Side-chain preferences of a minibinder for a thioredoxin-like fold protein

The target is a thioredoxin-like fold domain-containing protein from Planctomycetota.

Target sequence: MEVQIFGRQNCGKCSSIKHKVEHLIQKLGLGTAATMAFFDMDTADGMAEGAFYDVHEIPTTIIKENGRDLVRWDGEVPDVLELSRYFAAERQAGPARVENAC

Starting binder sequence: QDLLYEVFLKLEKYSENYKGDKEKVEKMKRRLRIAKELIKKYAPDYEGDYSKAFKLIKDNIDLLSEEDKNEFKHFKSGRLFYVISLVLKKQ

This is the structural model for those sequences.
Amino acid sequence: MEVQIFGRQNCGKCSSIKHKVEHLIQKLGLGTAATMAFFDMDTADGMAEGAFYDVHEIPTTIIKENGRDLVRWDGEVPDVLELSRYFAAERQAGPARVENAC
Amino acid sequence: QDLLYEVFLKLEKYSENYKGDKEKVEKMKRRLRIAKELIKKYAPDYEGDYSKAFKLIKDNIDLLSEEDKNEFKHFKSGRLFYVISLVLKKQ
């Protein structure tokens, strides 16, 4: 699972979503099953990535599973409960697949 | 190097290497081509300075032909225009 966050430096909403995602990854033990990438829209790399994914406001958060967009929020910060549903599903899939003891 | 020029180069490379949705790739390639054609036609002296080129075009929109105004308007509604606007605000 990959979480893409498009934002800028000195953006309170951007910091909020970053902290929420980092917290959930840590809390749910997903350090190897989930990754977070921050794309700084003040850099050429971030701007190019954002343009390709049709980013038109910040923060924009895209959660991807196997390269496919699972959910996306444009210009808003989802609450932790809403975010946790996607991460909880990844925990069940990722750890169960790796441990595949059953 | 001009920041917007770097962004356009990176977008071209990304579009060439992207293996996913082909319609998204072709749409982005079309946007890039239109932007370059407008620069070549209306701001040829700024071919390496896209930020100044688009500022010139935007500031002189009334001098464009009606066809080119329509192309620029369609280009403005695309997500690439959001990126151009961000770069131009930094000036």

All structures and binding outcomes described here are computed rather than measured.

Trial 1 makes Tyr14Lys in the binder's first helix, and the predicted result is improved binding. The tyrosine hydrogen-bonds to target Glu49 and Tyr53. Lysine gives up those bonds but lies along target Glu49, Phe52 and Tyr53 and forms a salt bridge with the glutamate. A flexible chain with a positive tip probably suits this mixed aromatic and acidic patch. The variant becomes the working design.

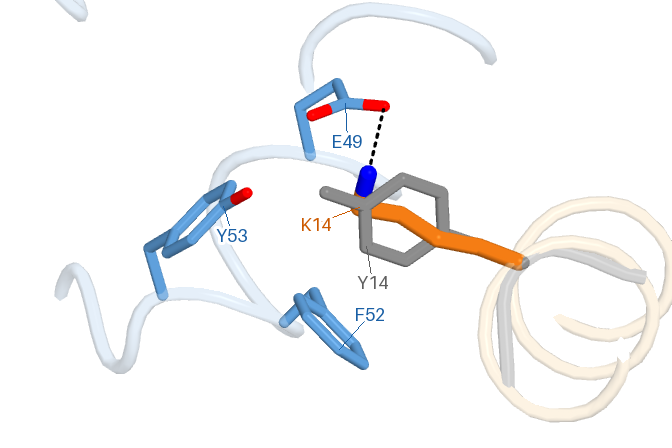
Tyr14Lys beside target Glu49, Phe52 and Tyr53, with the old side chain gray, the new one orange and target residues blue. These views use one predicted model apiece and draw its polar contacts as dashes; some don't hold up in repeat predictions, and the text doesn't count them.

In trial 2, one would expect Lys24Arg/Arg31His, in the second helix, to bind about as tightly as the working design. Arg24 keeps the salt bridge to target Asp54, reaches Tyr53 and hydrogen-bonds to the Phe52 backbone, while binder position 31 loses its own bridge to Asp54. Gain and loss may cancel, and neither edit is kept.

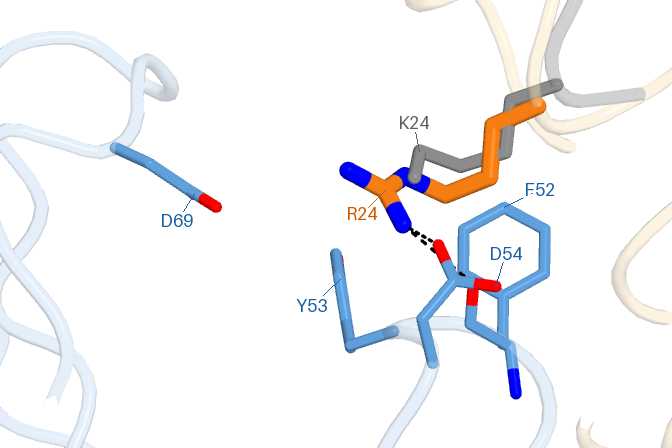
Lys24Arg with target Phe52, Tyr53, Asp54 and Asp69.

Trial 3, Leu11Trp/Tyr82His, is predicted to be strongly detrimental. Tryptophan occupies the leucine's place against target Ala48, Ala51 and Phe52, adding a hydrogen bond to the Ala48 backbone. In the binder's fifth helix, His82 retains target His56 but loses Val55 and Glu57. Crowding at the alanines, the reduced reach of histidine, or both could be responsible.

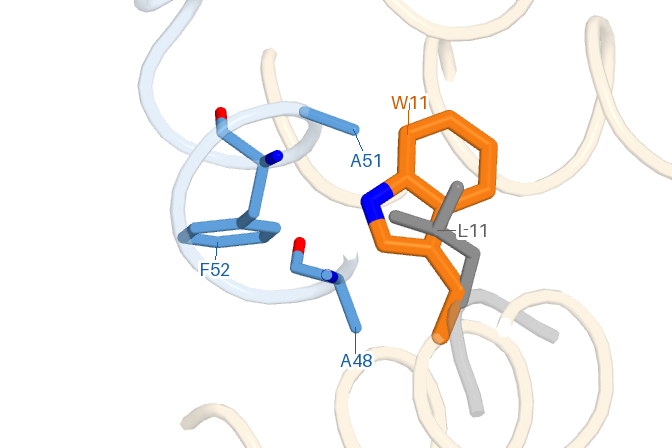
Leu11Trp with target Ala48, Ala51 and Phe52.

Trial 4 examines Val87Ala in the fifth helix, and the computed result is parity with the working design. Valine rests against target Met47, which alanine only grazes. That contact seems dispensable, perhaps because other binder residues also cover the methionine. Val87 stays.

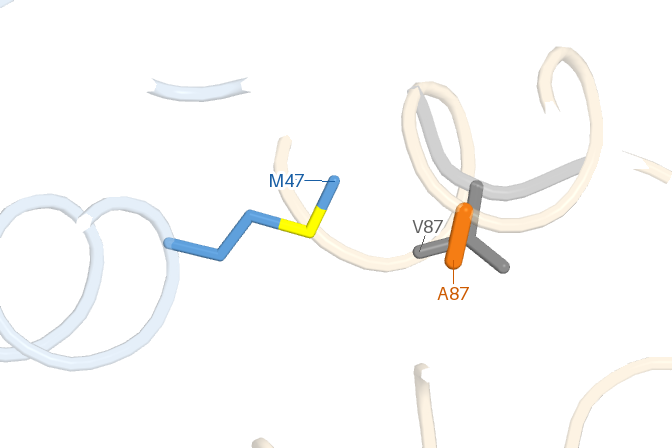
Val87Ala with target Met47.

In trial 5, Leu11Ile/Leu80Met appears to leave the modelled binder worse at binding. Ile11 keeps target Ala48 and Ala51 but loses Phe52, while either residue at binder position 80 scarcely meets the target. Leucine, which branches farther from the backbone, may reach the aromatic ring better, although the edits are not separated.

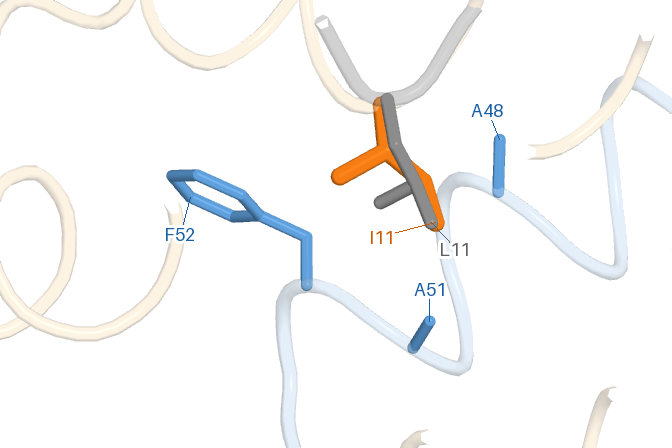
Leu11Ile with target Ala48, Ala51 and Phe52.

For trial 6, Leu11Trp/Lys90Arg, the prediction is much poorer binding. The binder cannot be placed reliably, so the fate of the Leu11 contacts and of the Lys90 salt bridge to target Asp42 is unknown. The large loss shared with trial 3 casts suspicion on the bulky tryptophan.

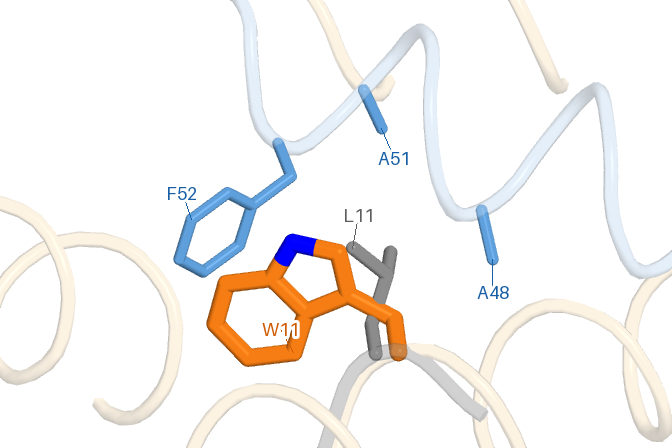
Leu11Trp with target Ala48, Ala51 and Phe52.

In trial 7, Lys24Arg/Arg79Ser would be expected to bind more tightly than the working design. Arg24 hydrogen-bonds to the target's Phe52 backbone and bridges to Asp69 as well as Asp54. In the fifth helix, Arg79 lies against target Asp54 and His56; serine keeps these neighbors, hydrogen-bonds to the Ala51 backbone and makes a backbone hydrogen bond with His56. Binder Lys27 also gains a bridge to target Asp54. The small serine may allow a closer approach, but the credit belongs to the pair, and both edits are carried forward.

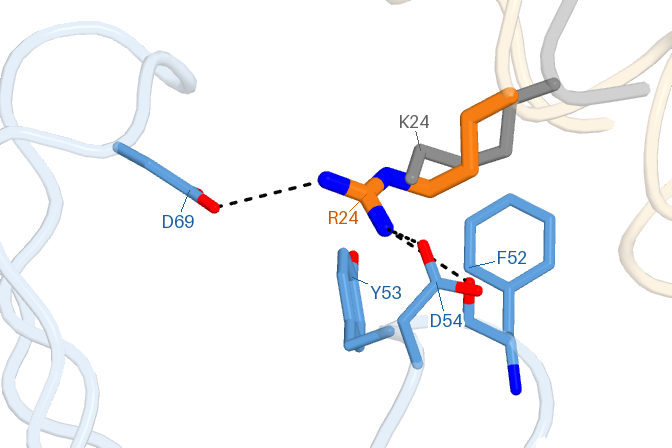
Lys24Arg with target Phe52, Tyr53, Asp54 and Asp69.

Trial 8, Arg31Lys/Lys90Tyr, is detrimental to predicted binding. Lys31 preserves the bridge to target Asp54, whereas Tyr90, near the binder's C terminus, trades the bridge to target Asp42 for contact and a hydrogen bond with Arg8. Binder Ser77 also loses its backbone hydrogen bond to target His56. The missing charge pair is a plausible contributor.

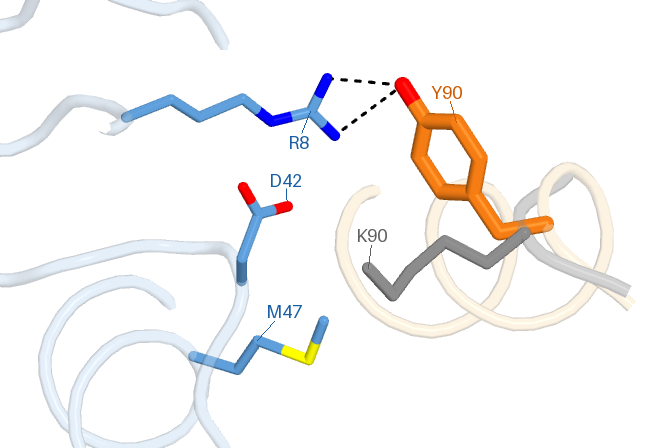
Lys90Tyr with target Arg8, Asp42 and Met47.

Trial 9 tests Leu86Arg in the fifth helix, and computed binding is level with the working design. Leucine only skims the target, while arginine bridges to target Asp42, hydrogen-bonds to the Met41 backbone and meets Ile58. The cost of desolvating and ordering an arginine may offset these additions. The edit is set aside.

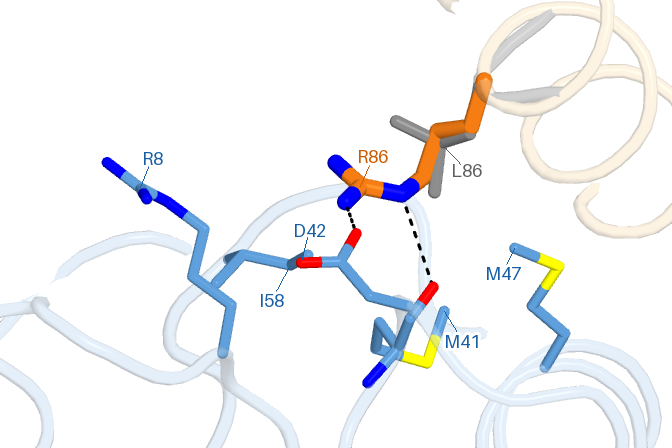
Leu86Arg with target Met41, Asp42 and Ile58.

In trial 10, Arg24Leu/Ser77Asp leaves modelled binding no better or worse. Leu24 still touches target Phe52 and Tyr53 without the arginine's polar bonds, and Asp77, in the fourth helix, loses the backbone bond to target His56. Binder Ser79 gains a hydrogen bond to target Asp54, but the contacts do not fully explain the tolerance. The working design is unchanged.

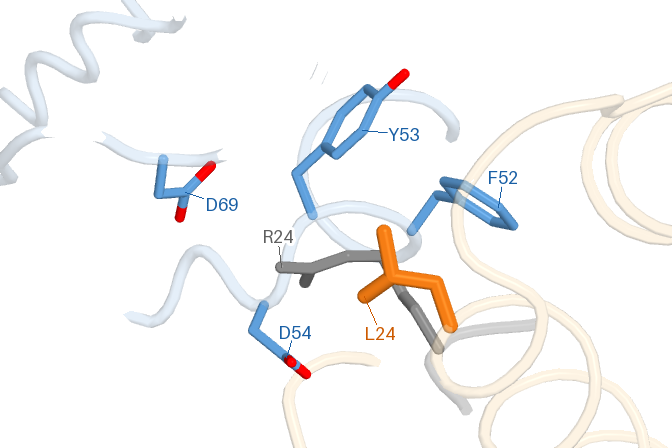
Arg24Leu with target Phe52, Tyr53, Asp54 and Asp69.

Trial 11 makes Glu6Ile/Met28Phe, with far poorer binding predicted. Ile6 largely withdraws from target Ala44, while Phe28, in the second helix, meets target Ala51 and Phe52 just as methionine does. These contacts hardly account for so large a loss, though a rigid ring may fit badly where a flexible chain can adapt.

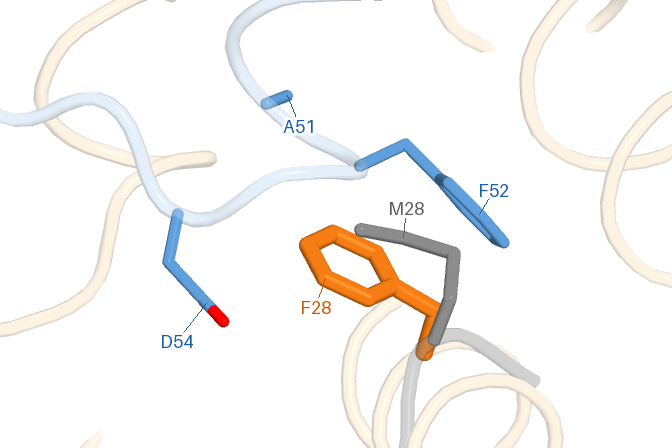
Met28Phe with target Ala51, Phe52 and Asp54.

In trial 12, one would expect the double reversion Lys14Tyr/Arg24Lys to bind more weakly than the working design. Tyr14 replaces the salt bridge to target Glu49 with hydrogen bonds, and Lys24 keeps its aromatic neighbors but lacks the arginine's polar bonds. This agrees with the preference for Lys14 isolated in trial 1.

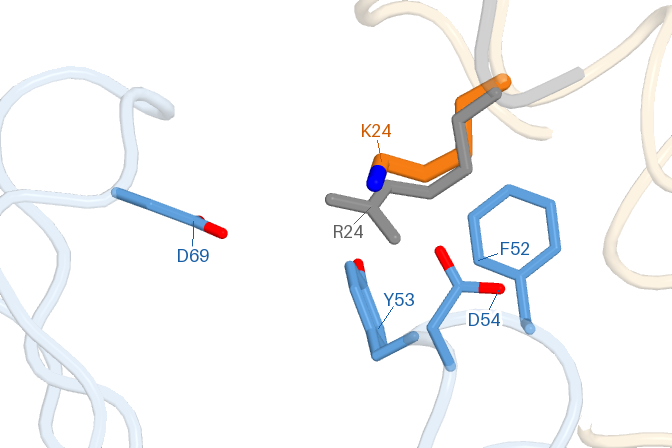
Arg24Lys with target Phe52, Tyr53, Asp54 and Asp69.

Trial 13, Ser79Leu/Lys90Ser, is computed to be detrimental. Leu79 loses the serine's hydrogen bonds and merely brushes target Ala51, while Ser90 gives up the bridge to target Asp42. Both ends of the fifth helix thus lose polar anchors, and either loss could matter.

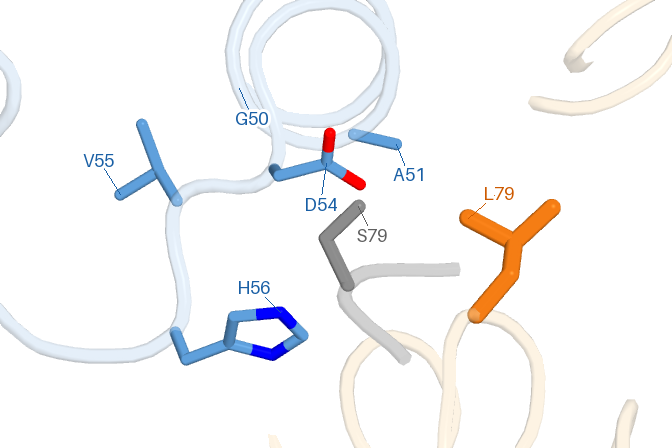
Ser79Leu with target Ala51, Asp54 and His56.

Trial 14 examines Met28Phe/Ser79Ala, and the result is a large predicted loss. Phe28 again meets target Ala51 and Phe52. Ala79 sits against target Ala51, Asp54 and Val55 but makes none of the serine's hydrogen bonds. The missing hydroxyl may contribute, yet the resemblance to trial 11 points toward the ring at position 28.

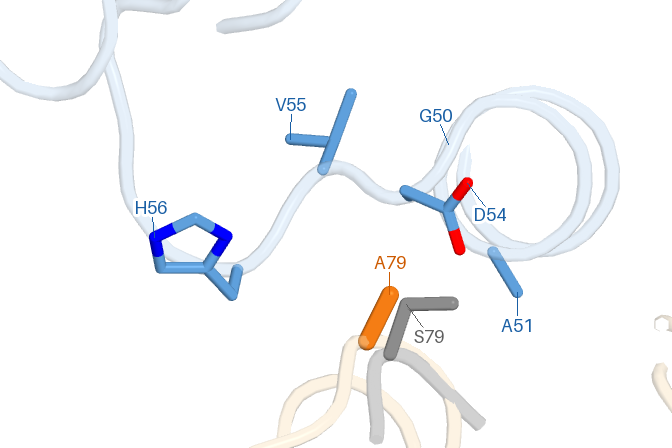
Ser79Ala with target Ala51, Asp54, Val55 and His56.

In trial 15, Ser79Asn/Val87Leu appears to weaken modelled binding. Asn79 hydrogen-bonds to the target's Ala51 backbone and to Asp54, and binder Leu87 maintains contact with target Met47. However, binder positions 77 and 79 both lose their backbone bonds to target His56, suggesting that even a modestly larger polar residue disturbs the fit against this loop.

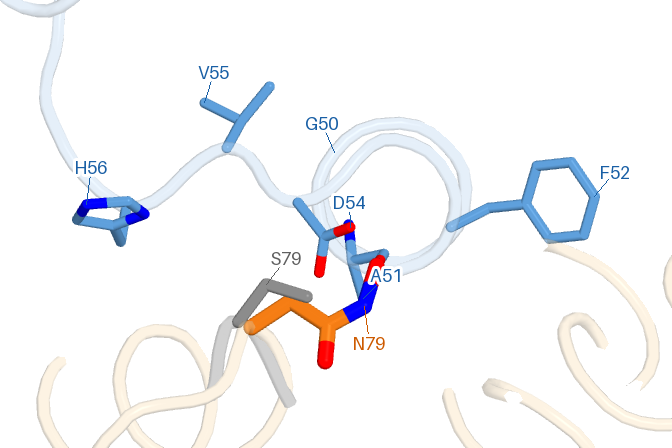
Ser79Asn with target Ala51, Asp54 and His56.

For trial 16, Met28Tyr/Gly78His, the prediction is much poorer binding. Tyr28 adds a hydrogen bond to the target's Ala51 backbone, but binder Val25 loses contact with target Phe52. His78, in the loop before the fifth helix, stays as marginal to target His56 as glycine. An aromatic residue at position 28 again accompanies a large loss, although it is never tested alone.

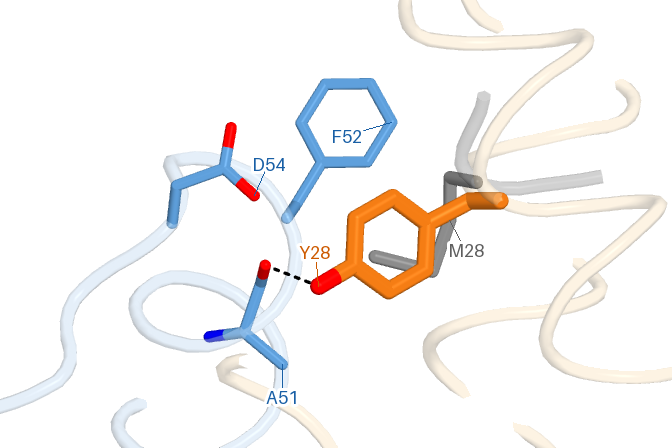
Met28Tyr with target Ala51, Phe52 and Asp54.

In trial 17, Ser15Ile/Gly78Thr would be expected to bind more tightly than the working design. Ser15, in the first helix, hardly reaches target Phe52, whereas isoleucine settles against the ring. Thr78 remains at the fringe of target His56. Binder Lys14 replaces Tyr18 as a hydrogen-bond partner of target Tyr53, and binder Val25 leaves Phe52. Nonpolar cover from Ile15 is the more visible explanation, but an effect of Thr78 on the loop cannot be excluded. Both edits enter the working design.

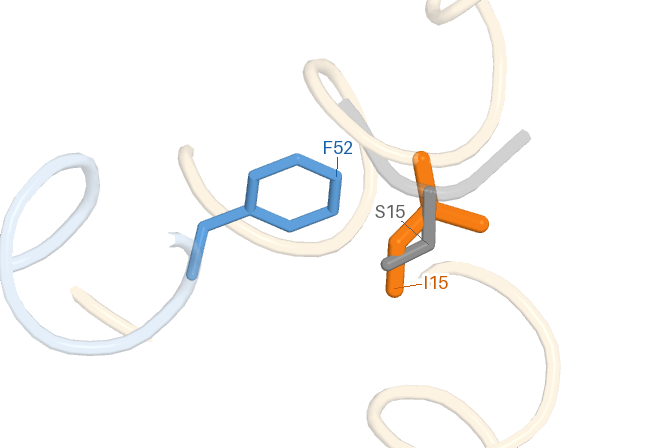
Ser15Ile with target Phe52.

Trial 18, Phe54Met/Leu86Arg, is neutral for predicted binding. Binder position 54, in the third helix, has no lasting target contact with either side chain. Arg86 again bonds to target Asp42 and the Met41 backbone without evident benefit, and neither edit is kept.

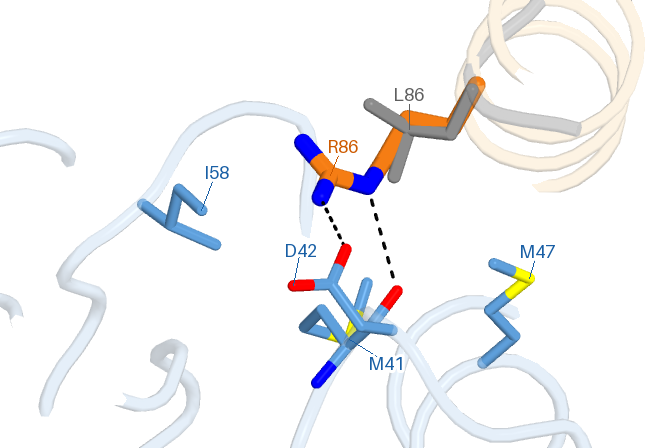
Leu86Arg with target Met41, Asp42, Met47 and Ile58.

Trial 19 tests Arg24Phe/Tyr82Phe, and the computed result is parity with the working design. Phe24 retains only the contact with target Phe52, while binder Phe82 extends beyond target Val55 and His56 to Glu57 and Ile58. Broader packing may compensate for lost polar bonds, or those bonds may be worth little, as trial 10 also suggests. The edits are not adopted.

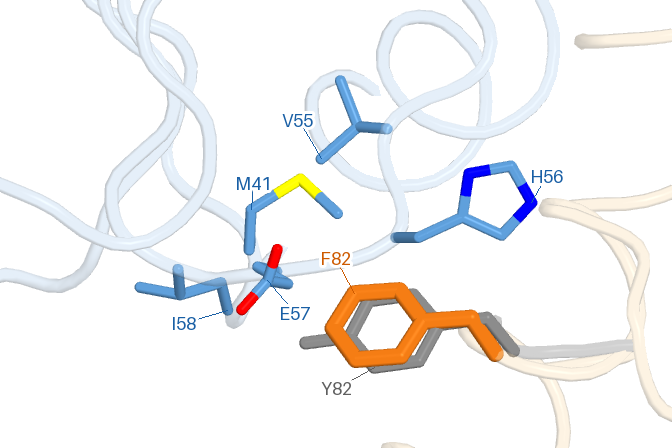
Tyr82Phe with target Val55, His56, Glu57 and Ile58.

The best design is therefore that of trial 17, carrying Tyr14Lys/Ser15Ile/Lys24Arg/Gly78Thr/Arg79Ser. It is predicted to bind far better than the starting design, with a confidently modelled interface.

Final binder sequence: QDLLYEVFLKLEKKIENYKGDKERVEKMKRRLRIAKELIKKYAPDYEGDYSKAFKLIKDNIDLLSEEDKNEFKHFKSTSLFYVISLVLKKQ

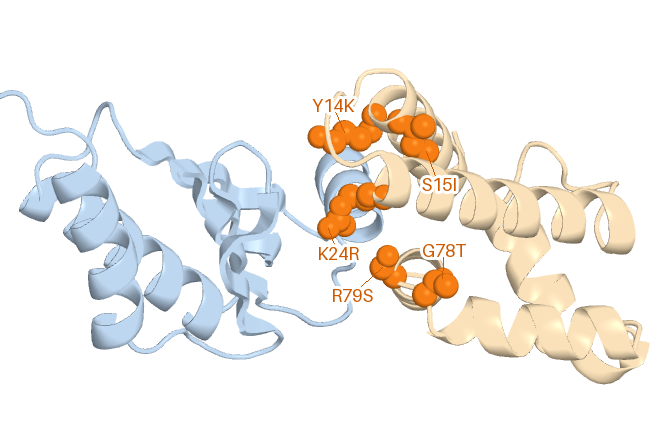
The final complex, with the target pale blue, the binder pale orange and side chains that differ from the start as orange spheres.

The predictions favor a binder that covers the target's helical face of Ala44, Met47, Ala48, Ala51 and Phe52 with medium-sized nonpolar side chains, supplied here by Leu3, Val7, Leu11, Ile15, Met28 and Val83. Around this core they favor positive charges facing the target's acids: Lys14 to Glu49, the best-isolated gain, together with Lys10 to Asp45, Lys27 and Arg31 to Asp54, and Lys90 to Asp42. At binder position 79 they favor serine, small and able to hydrogen-bond beside target Ala51 and His56.

Binder position 24 appears permissive, position 82 seems to accept phenylalanine as well as tyrosine, position 87 tolerates alanine, and arginine at 86 adds contacts without predicted benefit. On the evidence of paired edits, the predictions argue most strongly against tryptophan at 11 and aromatic rings at 28, and also against isoleucine at 11, replacing Ser79 or removing the charge at 90.